# Heavy and light chain mutations against a HicB family antitoxin

The target is a type II toxin-antitoxin system HicB family antitoxin from unclassified Syntrophobacterales.

Target sequence: MGQIYTALIRKSKLEYVAVCLELNITARGTDIADIETNLKNAIEVYLEDVKEHPETIVSPISTEELIEFLV

Starting antibody Fv, heavy and light chains, each numbered sequentially from its first residue: VH: EVQLVESGGGLVQPGGSLRLSCAASGYTFSTNVLNWVRQAPGKGLEWMGWIEAYNGKTIYADSVKGRFTFSLDTSKSTAYLQMNSLRAEDTAVYYCAREVIVYRYLYWGQGTLVTVSS VL: DIQMTQSPSSLSASVGDRVTITCKASQNIDSYVAWYQQKPGKAPKALIYSASRRVSGVPYRFSGSGSGTDFTLTISSLQPEDFATYYCQQSGSYPFTFGQGTKVEIK

Co-folded model of the target and the binder:
């Protein structure tokens, strides 16, 4: 590891949602602690999946996708 | 390119069981949410619930809770819908649909027809 | 459960007409509304999300508006390929629910 990841977290009508900007990975959770744990787990699952499927392109969130997340 | 391909539909007798598959490609299956939606012939759309891939968390609509089970095999990028105790009213085209933006909109597969009839 | 009520249930219009379809939610859902187009024998396709945001690649003649309980899909100049059934869907409360659909027929 050693990579630092950046997350945006917002509250939606149903629960908190987050996106990892560098990997464009999302998660949801009931509170801040829960969503931090869930996003970490989702990133770990993603990184394991990339090892098995190296054709998977790792791309940061685009400006359009970030706008779509925030609205 | 994102693809969702449902399969396993067919004719089944009332009280029977059937397992549908949803094969996904072109996106990161292991961290996404997959919805199931059905449409009875000539009718509107009915949301059945979703499964979150990385943790297996599910939410079911009341109409299918207890009879239907969502599951997945992340190594095959495939989701499953196990349907038990089928009734005639379960006759529908069954879609799997990927959540594109959290709580915003869905990208749909082409569907598979399940017919429950004697 | 939140009921989504679409109006009208069906309509006929000519190519070039402005078409408006409405959807009313039984409770406030902020802007958690998506609009889908479904052609016969095909899966639904998303047009609008968050009440007013156009999905990438959707023609500009499709637009959405509203918040709270009253939502509108507008097709500014109807084209022959717009013959379809349109559904609104709310994602503000579980279970997610769809309107009953609006069938648009070309005269």
């Amino acid at each position: 590891m050693g990579q630092i990841y950046t997350a945006l977290i917002r509250k939606s009508k149903l629960e908190y949602v987050a996106v990892c900007l560098e990997l464009n990975i999302t998660a949801r959770g009931t509170d801040i602690a829960d969503i931090e744990t869930n996003l970490k787990n989702a990133i770990e699952v993603y990184l394991e999946d990339v090892k098995e499927h190296p054709e998977t392109i790792v791309s940061p969130i685009s400006t359009e996708e970030l706008i779509e997340f925030l609205v | 390119e994102v693809q969702l391909v449902e399969s396993g539909g067919g004719l089944v007798q009332p009280g029977g069981s059937l397992r549908l598959s949803c094969a996904a490609s072109g996106y990161t299956f292991s961290t996404n949410v997959l919805n199931w939606v059905r449409q009875a012939p000539g009718k509107g759309l009915e949301w059945m619930g979703w499964i979150e891939a990385y943790n297996g968390k599910t939410i079911y609509a009341d109409s299918v809770k207890g009879r239907f089970t969502f599951s997945l095999d992340t190594s095959k990028s495939t989701a499953y819908l196990q349907m038990n105790s089928l009734r005639a009213e379960d006759t529908a085209v069954y879609y799997c649909a990927r959540e594109v933006i959290v709580y915003r909109y869905l990208y749909w597969g082409q569907g598979t027809l399940v017919t429950v009839s004697s | 459960d939140i009921q989504m009520t679409q109006s009208p249930s069906s309509l006929s219009a000519s190519v070039g007409d402005r078409v408006t379809i409405t959807c009313k939610a039984s409770q406030n859902i902020d802007s958690y509304v998506a609009w889908y187009q479904q052609k016969p024998g095909k899966a639904p396709k998303a047009l609008i999300y968050s009440a007013s945001r156009r999905v990438s690649g959707v023609p500009y003649r499709f637009s959405g508006s509203g918040s709270g309980t009253d939502f509108t899909l507008t097709i500014s100049s109807l084209q022959p390929e717009d013959f379809a059934t349109y559904y609104c869907q709310q994602s503000g409360s579980y279970p997610f629910t769809f309107g009953q659909g609006t069938k648009v027929e070309i005269k």

Everything below, structures and outcomes alike, is computed by a structure prediction model rather than measured, and real binding may differ.

## 1. Heavy Y103R + light Y94P

This design pairs heavy Y103R, in CDR-H3, with light Y94P, in CDR-L3. Verdict: a predicted impaired binder, so the starting design remains the working design. In that design, heavy Y103 lies against the target's L14, E15, V17 and R28 and hydrogen-bonds to E15, while light Y94 packs on L14. The model doesn't place either new side chain with confidence, so only the losses can be discussed. Arginine at 103 probably sits poorly beside the target's own R28, since both are positive. Y94P also removes an aromatic ring, and the two effects are not separated.

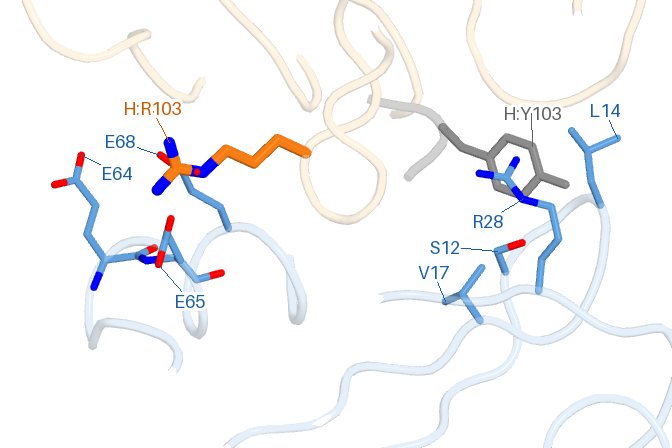
Heavy Y103R laid onto the earlier design's pose, with the old side chain in gray, the new one in orange and the target's S12, L14, V17, R28, E64, E65 and E68 in blue. Each close-up shows one of several predicted models, with close polar atoms joined by dashes; the discussion ignores those that don't recur across predictions.

## 2. Heavy Y103F + light D30L

Here heavy Y103F joins light D30L, a CDR-L1 mutation. Judged against the working design, this variant's hold on the target is predicted to be looser, and it is not kept. Phenylalanine keeps the ring of Y103 but has no hydroxyl, so the side-chain hydrogen bond to the target's E15 can't form. Light D30 has only a marginal contact with the target's K13, but the charges are opposite, and leucine gives that up. Either loss could matter. The new positions are not modelled confidently enough to say more.

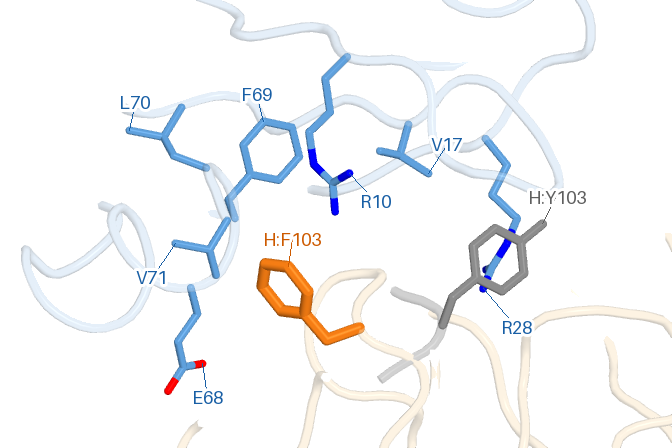
Heavy Y103F, with the target's R10, V17, R28, E68, F69, L70 and V71.

## 3. Heavy Y54N + light Y32H

Consider heavy Y54N, in CDR-H2, together with light Y32H, in CDR-L1. Relative to the working design, the predicted affinity for the target is lowered, and both tyrosines stay. Heavy Y54 packs across the target's N38, N41, A42 and V45. Light Y32 packs on K13 and hydrogen-bonds to that residue's backbone. Asparagine is much smaller than tyrosine and has no ring, so it likely covers less of the N38 to V45 surface. The model gives no reliable position for either replacement, and the share owed to Y32H is unknown.

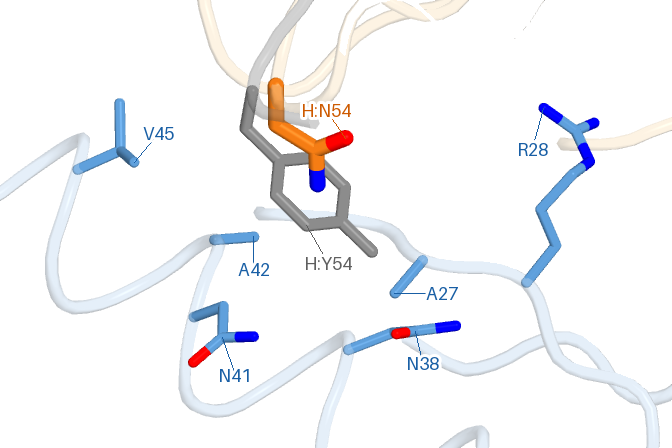
Heavy Y54N, with the target's A27, R28, N38, N41, A42 and V45.

## 4. Light I29G + light Y94M

Both mutations are in the light chain: I29G in CDR-L1 and Y94M in CDR-L3. Verdict: an impaired binder, by prediction, and the working design is unchanged. I29 only grazes the target's K13, whereas Y94 packs on L14. Methionine is nonpolar and could in principle suit L14, but it lacks tyrosine's ring and hydroxyl, which may be what is missed. Glycine removes the I29 side chain altogether, so it may contribute too. Neither new residue is placed with confidence.

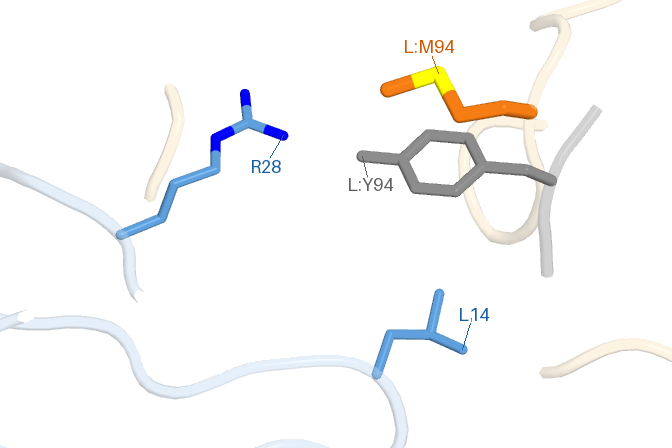
Light Y94M, with the target's L14 and R28.

## 5. Heavy Y103F + light N28D

Heavy Y103F returns, now with light N28D in CDR-L1. Judged against the working design, the predicted hold on the target is neither firmer nor looser, and the working design stands. F103 keeps no steady contact with the target, losing the packing on L14, E15, V17 and R28 as well as the bond to E15. Elsewhere, the backbone of light D28 hydrogen-bonds to the target's K13, and heavy I101 now packs on T26. These gains may offset the loss. Y103F fares worse beside D30L in design 2, which hints that D30L carries some of that cost, though N28D could equally be compensating here.

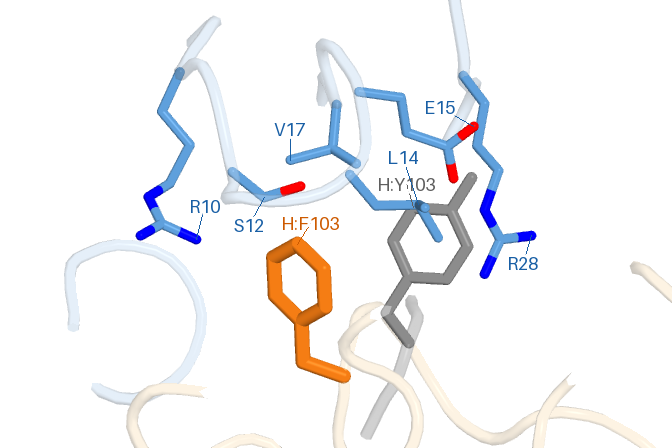
Heavy Y103F, with the target's R10, S12, L14, E15, V17 and R28.

## 6. Heavy Y54T + light S50W

This design carries heavy Y54T, in CDR-H2, and light S50W, in CDR-L2. The affinity for the target is predicted to be lowered relative to the working design, so neither mutation is adopted. Y54 again gives up its packing on the target's N38, N41, A42 and V45, and threonine is probably too small to replace it. Light S50 has no steady contact with the target to lose, but tryptophan is far bulkier and may not fit. The pose is too uncertain to tell.

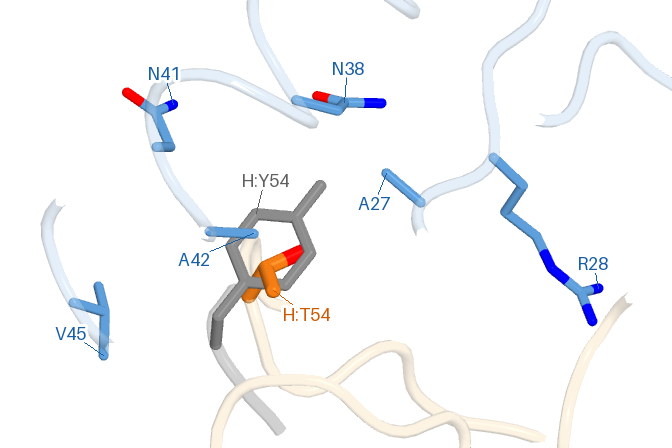
Heavy Y54T, with the target's A27, R28, N38, N41, A42 and V45.

## 7. Heavy T31V + heavy I101L

Heavy T31V is in CDR-H1 and heavy I101L in CDR-H3. Verdict: a much improved binder, by prediction. Both mutations are carried forward, and this becomes the working design. T31 packs on the target's I25, A42 and Y46; V31 packs on I25, V45 and Y46. At 101, contact with E68 widens to take in E65, and heavy R104 now packs on E68 as well. Valine has no hydroxyl to bury, which likely suits nonpolar neighbors such as I25 and V45. The design doesn't show how the gain divides between the two mutations.

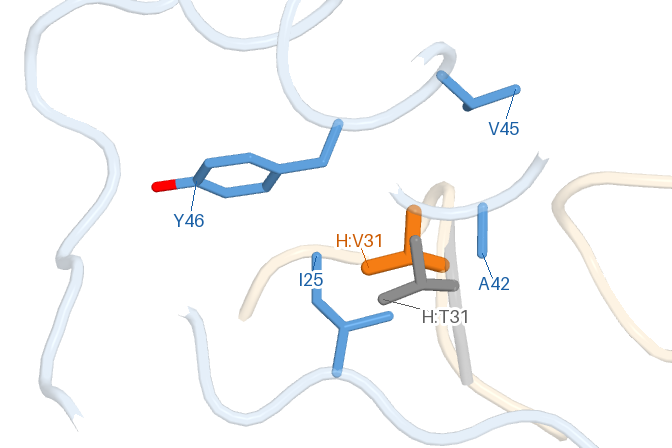
Heavy T31V, with the target's I25, A42, V45 and Y46.

## 8. Heavy Y105L + light R53Y

Next come heavy Y105L, in CDR-H3, and light R53Y, in CDR-L2. Judged against the working design, the hold on the target is predicted to be firmer, and both mutations are carried forward. Residue 105 has no steady contact with the target before or after, so any effect there must be indirect. Light R53 only brushes the target's I67, E68 and V71, while Y53 packs on V71. Light Y94 also gains hydrogen bonds to E15 and R28. These polar contacts with charged residues may be part of the gain, but the contacts don't settle which mutation is responsible.

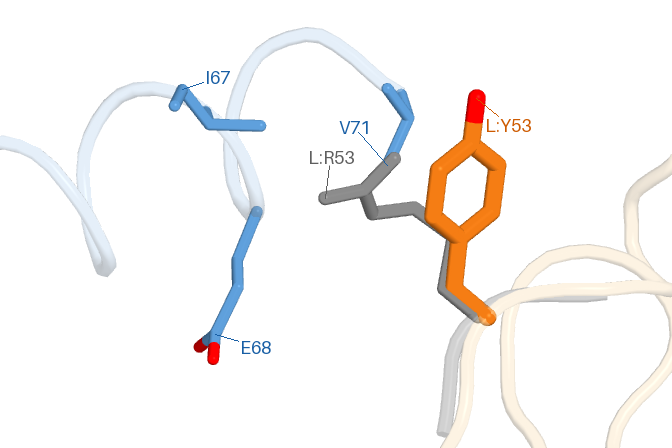
Light R53Y, with the target's I67, E68 and V71.

## 9. Heavy L101R + heavy R104D

Two CDR-H3 residues change: heavy L101R and heavy R104D. Relative to the working design, the predicted affinity is lowered, and L101 and R104 stay. R101 gains a salt bridge with the target's E65, a hydrogen bond to N24 and packing on F69. At 104, however, the arginine's salt bridge and packing with E68 disappear, and D104 sits near E68 with the same negative charge. That repulsion plausibly outweighs what R101 gains, although the mutations are tested only as a pair.

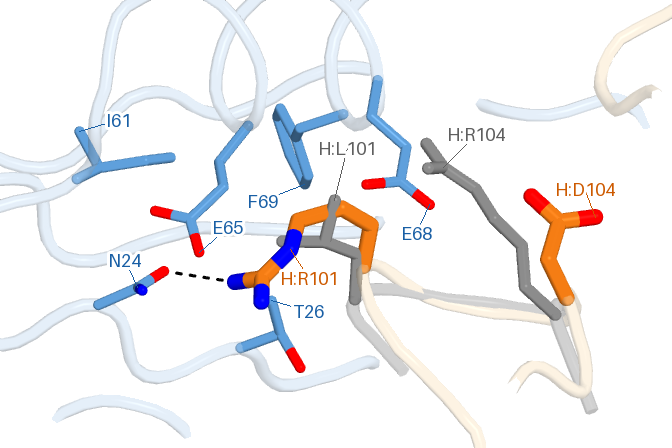
Heavy L101R and R104D, with the target's N24, T26, I61, E65, E68 and F69.

## 10. Light Y49I + light Y53F

Light Y49I is a framework mutation and light Y53F is in CDR-L2. Verdict: a predicted equivalent binder, so the working design does not change. I49 still packs on the target's E68, as Y49 does. F53 moves its packing from V71 to I67 and E68. Heavy V102 gains packing on R28, while heavy L101 loses its packing on E68. The nonpolar replacements probably keep enough contact here for the tyrosine hydroxyls not to be essential.

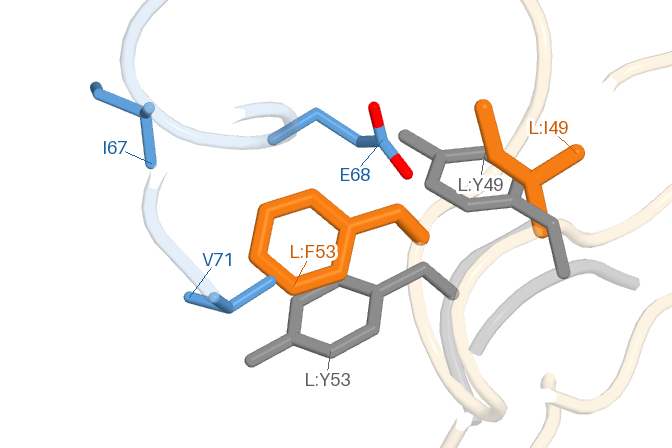
Light Y53F and Y49I, with the target's I67, E68 and V71.

## 11. Heavy Y54V + heavy Y103D

Heavy Y54V, in CDR-H2, is combined with heavy Y103D, in CDR-H3. Judged against the working design, the hold on the target is predicted to be far looser, and both tyrosines remain. Y54 packs on the target's N38, N41, A42 and V45 and hydrogen-bonds to the backbone of N38; V54 packs on N41 alone. Y103 packs on S12 and L14 and hydrogen-bonds to S12 and E15, while D103 only grazes R28. Both replacements are smaller and lack the aromatic ring, which likely explains much of the lost contact. The drop can't be divided between them.

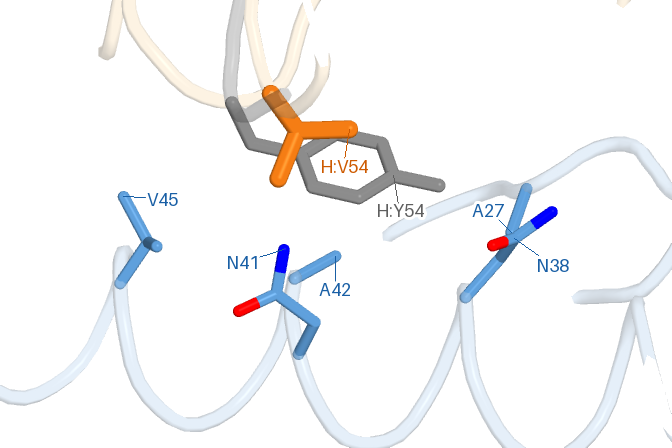
Heavy Y54V, with the target's A27, N38, N41, A42 and V45.

## 12. Heavy T28P + light Y53R

Heavy T28P, in CDR-H1, comes with light Y53R, which restores the starting arginine in CDR-L2. The predicted affinity is neither raised nor lowered relative to the working design, which is kept. T28 packs on the target's Y46, and P28 packs on both Y46 and V58, probably because proline is nonpolar. Heavy S30 also gains a hydrogen bond to D49. R53 still packs on V71, so tyrosine is not the only side chain that can make this contact.

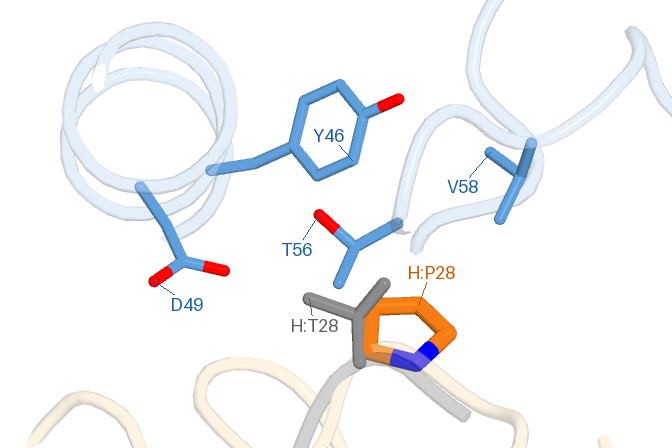
Heavy T28P, with the target's Y46, D49, T56 and V58.

## 13. Heavy L101A + light F96V

This design trims two side chains: heavy L101A, in CDR-H3, and light F96V, in CDR-L3. Verdict: a badly impaired binder, by prediction, and neither mutation is kept. L101 packs on the target's E65 and E68, and its backbone hydrogen-bonds to T26; A101 packs on E68 only. F96 packs on L14, but V96 has no steady contact with the target. Lost side-chain bulk is the likely common cause, with the two contributions unresolved.

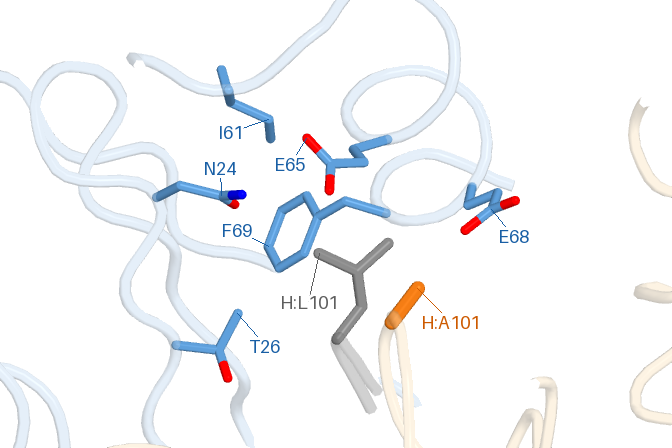
Heavy L101A, with the target's N24, T26, I61, E65, E68 and F69.

## 14. Heavy S30G + light I29K

Heavy S30G is in CDR-H1 and light I29K in CDR-L1. Judged against the working design, the hold on the target is predicted to be looser, and the design is set aside. S30 grazes the target's V45 and D49, and G30 keeps only the brush with V45. K29 stays at the edge of K13, as I29 does, but now brings a second positive charge there, which is probably unfavorable. Light D30 gains a salt bridge with K13, yet light Y94 loses its hydrogen bond to R28.

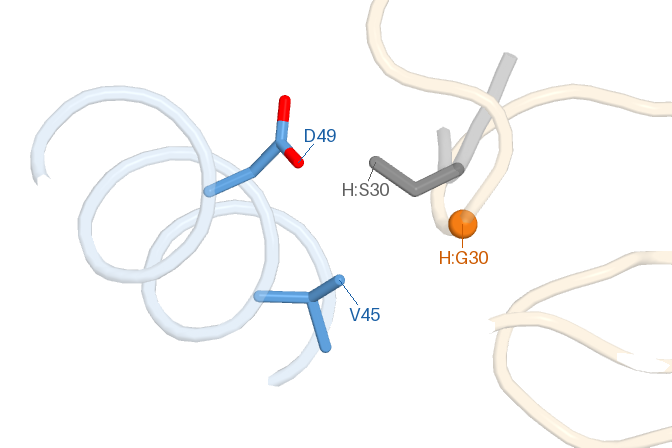
Heavy S30G, with the target's V45 and D49.

## 15. Heavy T28P + heavy V102I

Heavy T28P appears again, this time with heavy V102I in CDR-H3. Relative to the working design, the affinity is predicted to be neither raised nor lowered, and the working design is retained. P28 again packs on the target's Y46 and V58. V102 packs on V17, while the larger I102 also reaches T26 and R28. The backbone hydrogen bond from heavy L101 to T26 is lost, which may cancel the added packing.

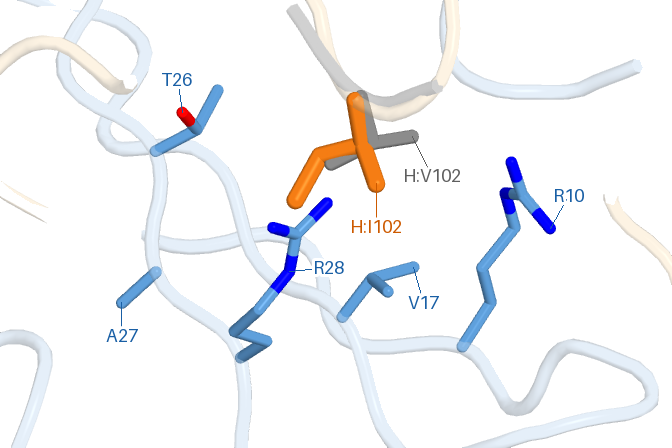
Heavy V102I, with the target's R10, V17, T26, A27 and R28.

## 16. Heavy L101M + light Y49L

Heavy L101M, in CDR-H3, is paired with light Y49L, in the framework. Verdict: an equivalent binder, as predicted, so the working design still stands. M101 packs on the target's V19, T26, I61, E65, E68 and F69, a wider patch than L101 covers, but the backbone hydrogen bond to T26 goes. L49 packs on E68, as Y49 does. Methionine and leucine are both sizable and nonpolar, which may be why they serve equally well. The wider contact brings no predicted gain.

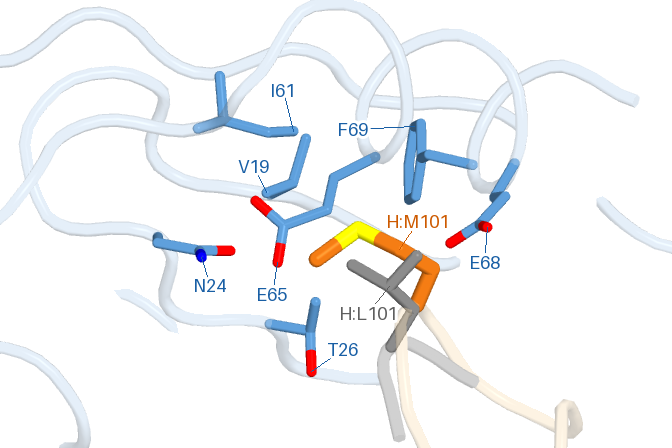
Heavy L101M, with the target's V19, N24, T26, I61, E65, E68 and F69.

## 17. Heavy R104Y + light Y53R

Heavy R104Y, in CDR-H3, is tested with light Y53R, in CDR-L2. Judged against the working design, the predicted hold on the target is looser, and R104 and Y53 stay. Y104 still packs on and hydrogen-bonds to the target's E68, but it is uncharged and can't keep arginine's salt bridge. That is the likeliest cost, especially as Y53R does no predicted harm beside T28P in design 12. Heavy W50 also loses its packing on R28, and heavy L101 its contacts with T26 and E68.

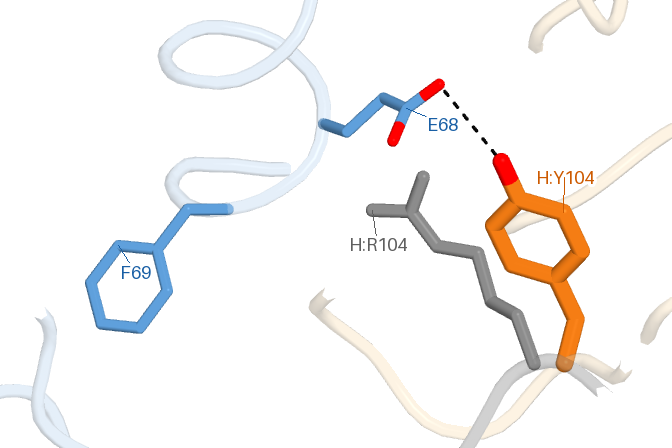
Heavy R104Y, with the target's E68 and F69.

## 18. Heavy T28P + heavy L106A

Heavy T28P is now combined with heavy L106A, in CDR-H3. Relative to the working design, the predicted affinity is raised, and both mutations are carried forward. P28 packs on the target's Y46 and V58, as before. Residue 106 has no steady contact with the target in either form. Heavy V102 gains packing on F69 and light Y49 on V71, while L101's backbone bond to T26 is lost. T28P brings no predicted gain in designs 12 and 15, so L106A may matter here, perhaps indirectly, but the contacts don't show how.

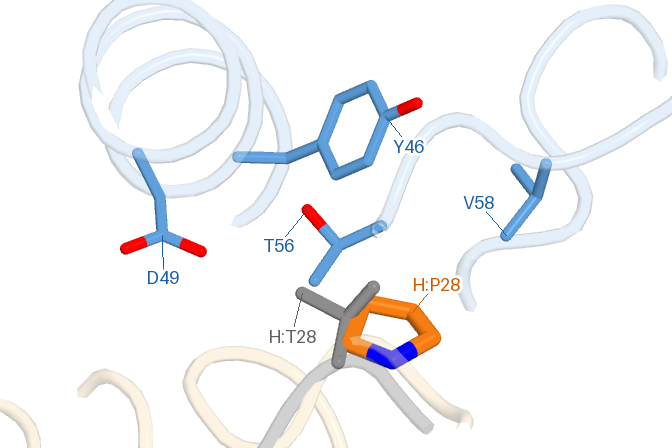
Heavy T28P, with the target's Y46, D49, T56 and V58.

## The final design

Design 18 is the best of the series and is predicted to be far better than the starting design. It carries heavy T28P + T31V + I101L + Y105L + L106A and light R53Y.

Final sequence, heavy and light chains: VH: EVQLVESGGGLVQPGGSLRLSCAASGYPFSVNVLNWVRQAPGKGLEWMGWIEAYNGKTIYADSVKGRFTFSLDTSKSTAYLQMNSLRAEDTAVYYCAREVLVYRLAYWGQGTLVTVSS VL: DIQMTQSPSSLSASVGDRVTITCKASQNIDSYVAWYQQKPGKAPKALIYSASYRVSGVPYRFSGSGSGTDFTLTISSLQPEDFATYYCQQSGSYPFTFGQGTKVEIK

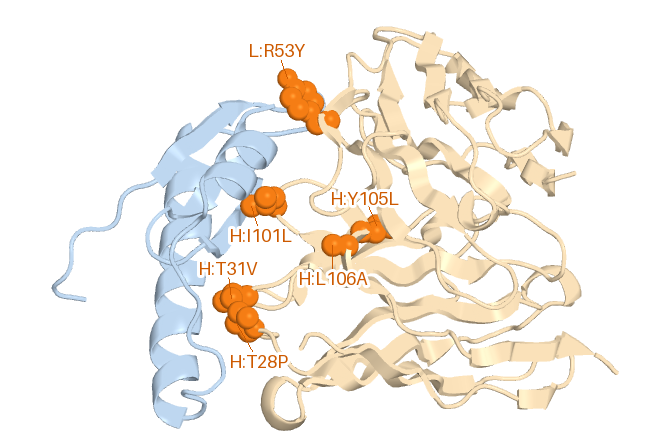
The whole final complex, with the target in pale blue, the binder in pale orange and the side chains that differ from the start as orange spheres.

## What this target wants from a binder

The predictions favor a large aromatic side chain at heavy 54, over the target's N38, N41, A42 and V45. Asparagine, threonine and valine there all come with a predicted loss, though each is tested beside another mutation. Next to this patch, heavy 31 seems to suit a small nonpolar residue facing I25, V45 and Y46. Proline at heavy 28 is tolerated against Y46 and V58.

The acidic stretch around E65 and E68 favors a positive charge at heavy 104. Aspartate and tyrosine both accompany weaker predictions, and aspartate adds repulsion. Heavy 101 favors a sizable nonpolar side chain: leucine and methionine perform alike, while alanine and arginine appear only in weaker designs.

Around L14 and E15, the predictions favor aromatic residues at light 94 and 96 and tyrosine at heavy 103. The case at 103 is less firm, because phenylalanine matches the working design once and falls behind once. Arginine and aspartate there are best avoided. Near K13, the light chain probably does better without added positive charge.

Light 49 and 53 are more forgiving. Isoleucine or leucine at 49, and phenylalanine or arginine at 53, can each appear without a predicted loss. Finally, heavy 105 and 106 don't touch the target, yet both change in designs that improve, so residues behind the interface deserve attention even when contacts can't explain their effect.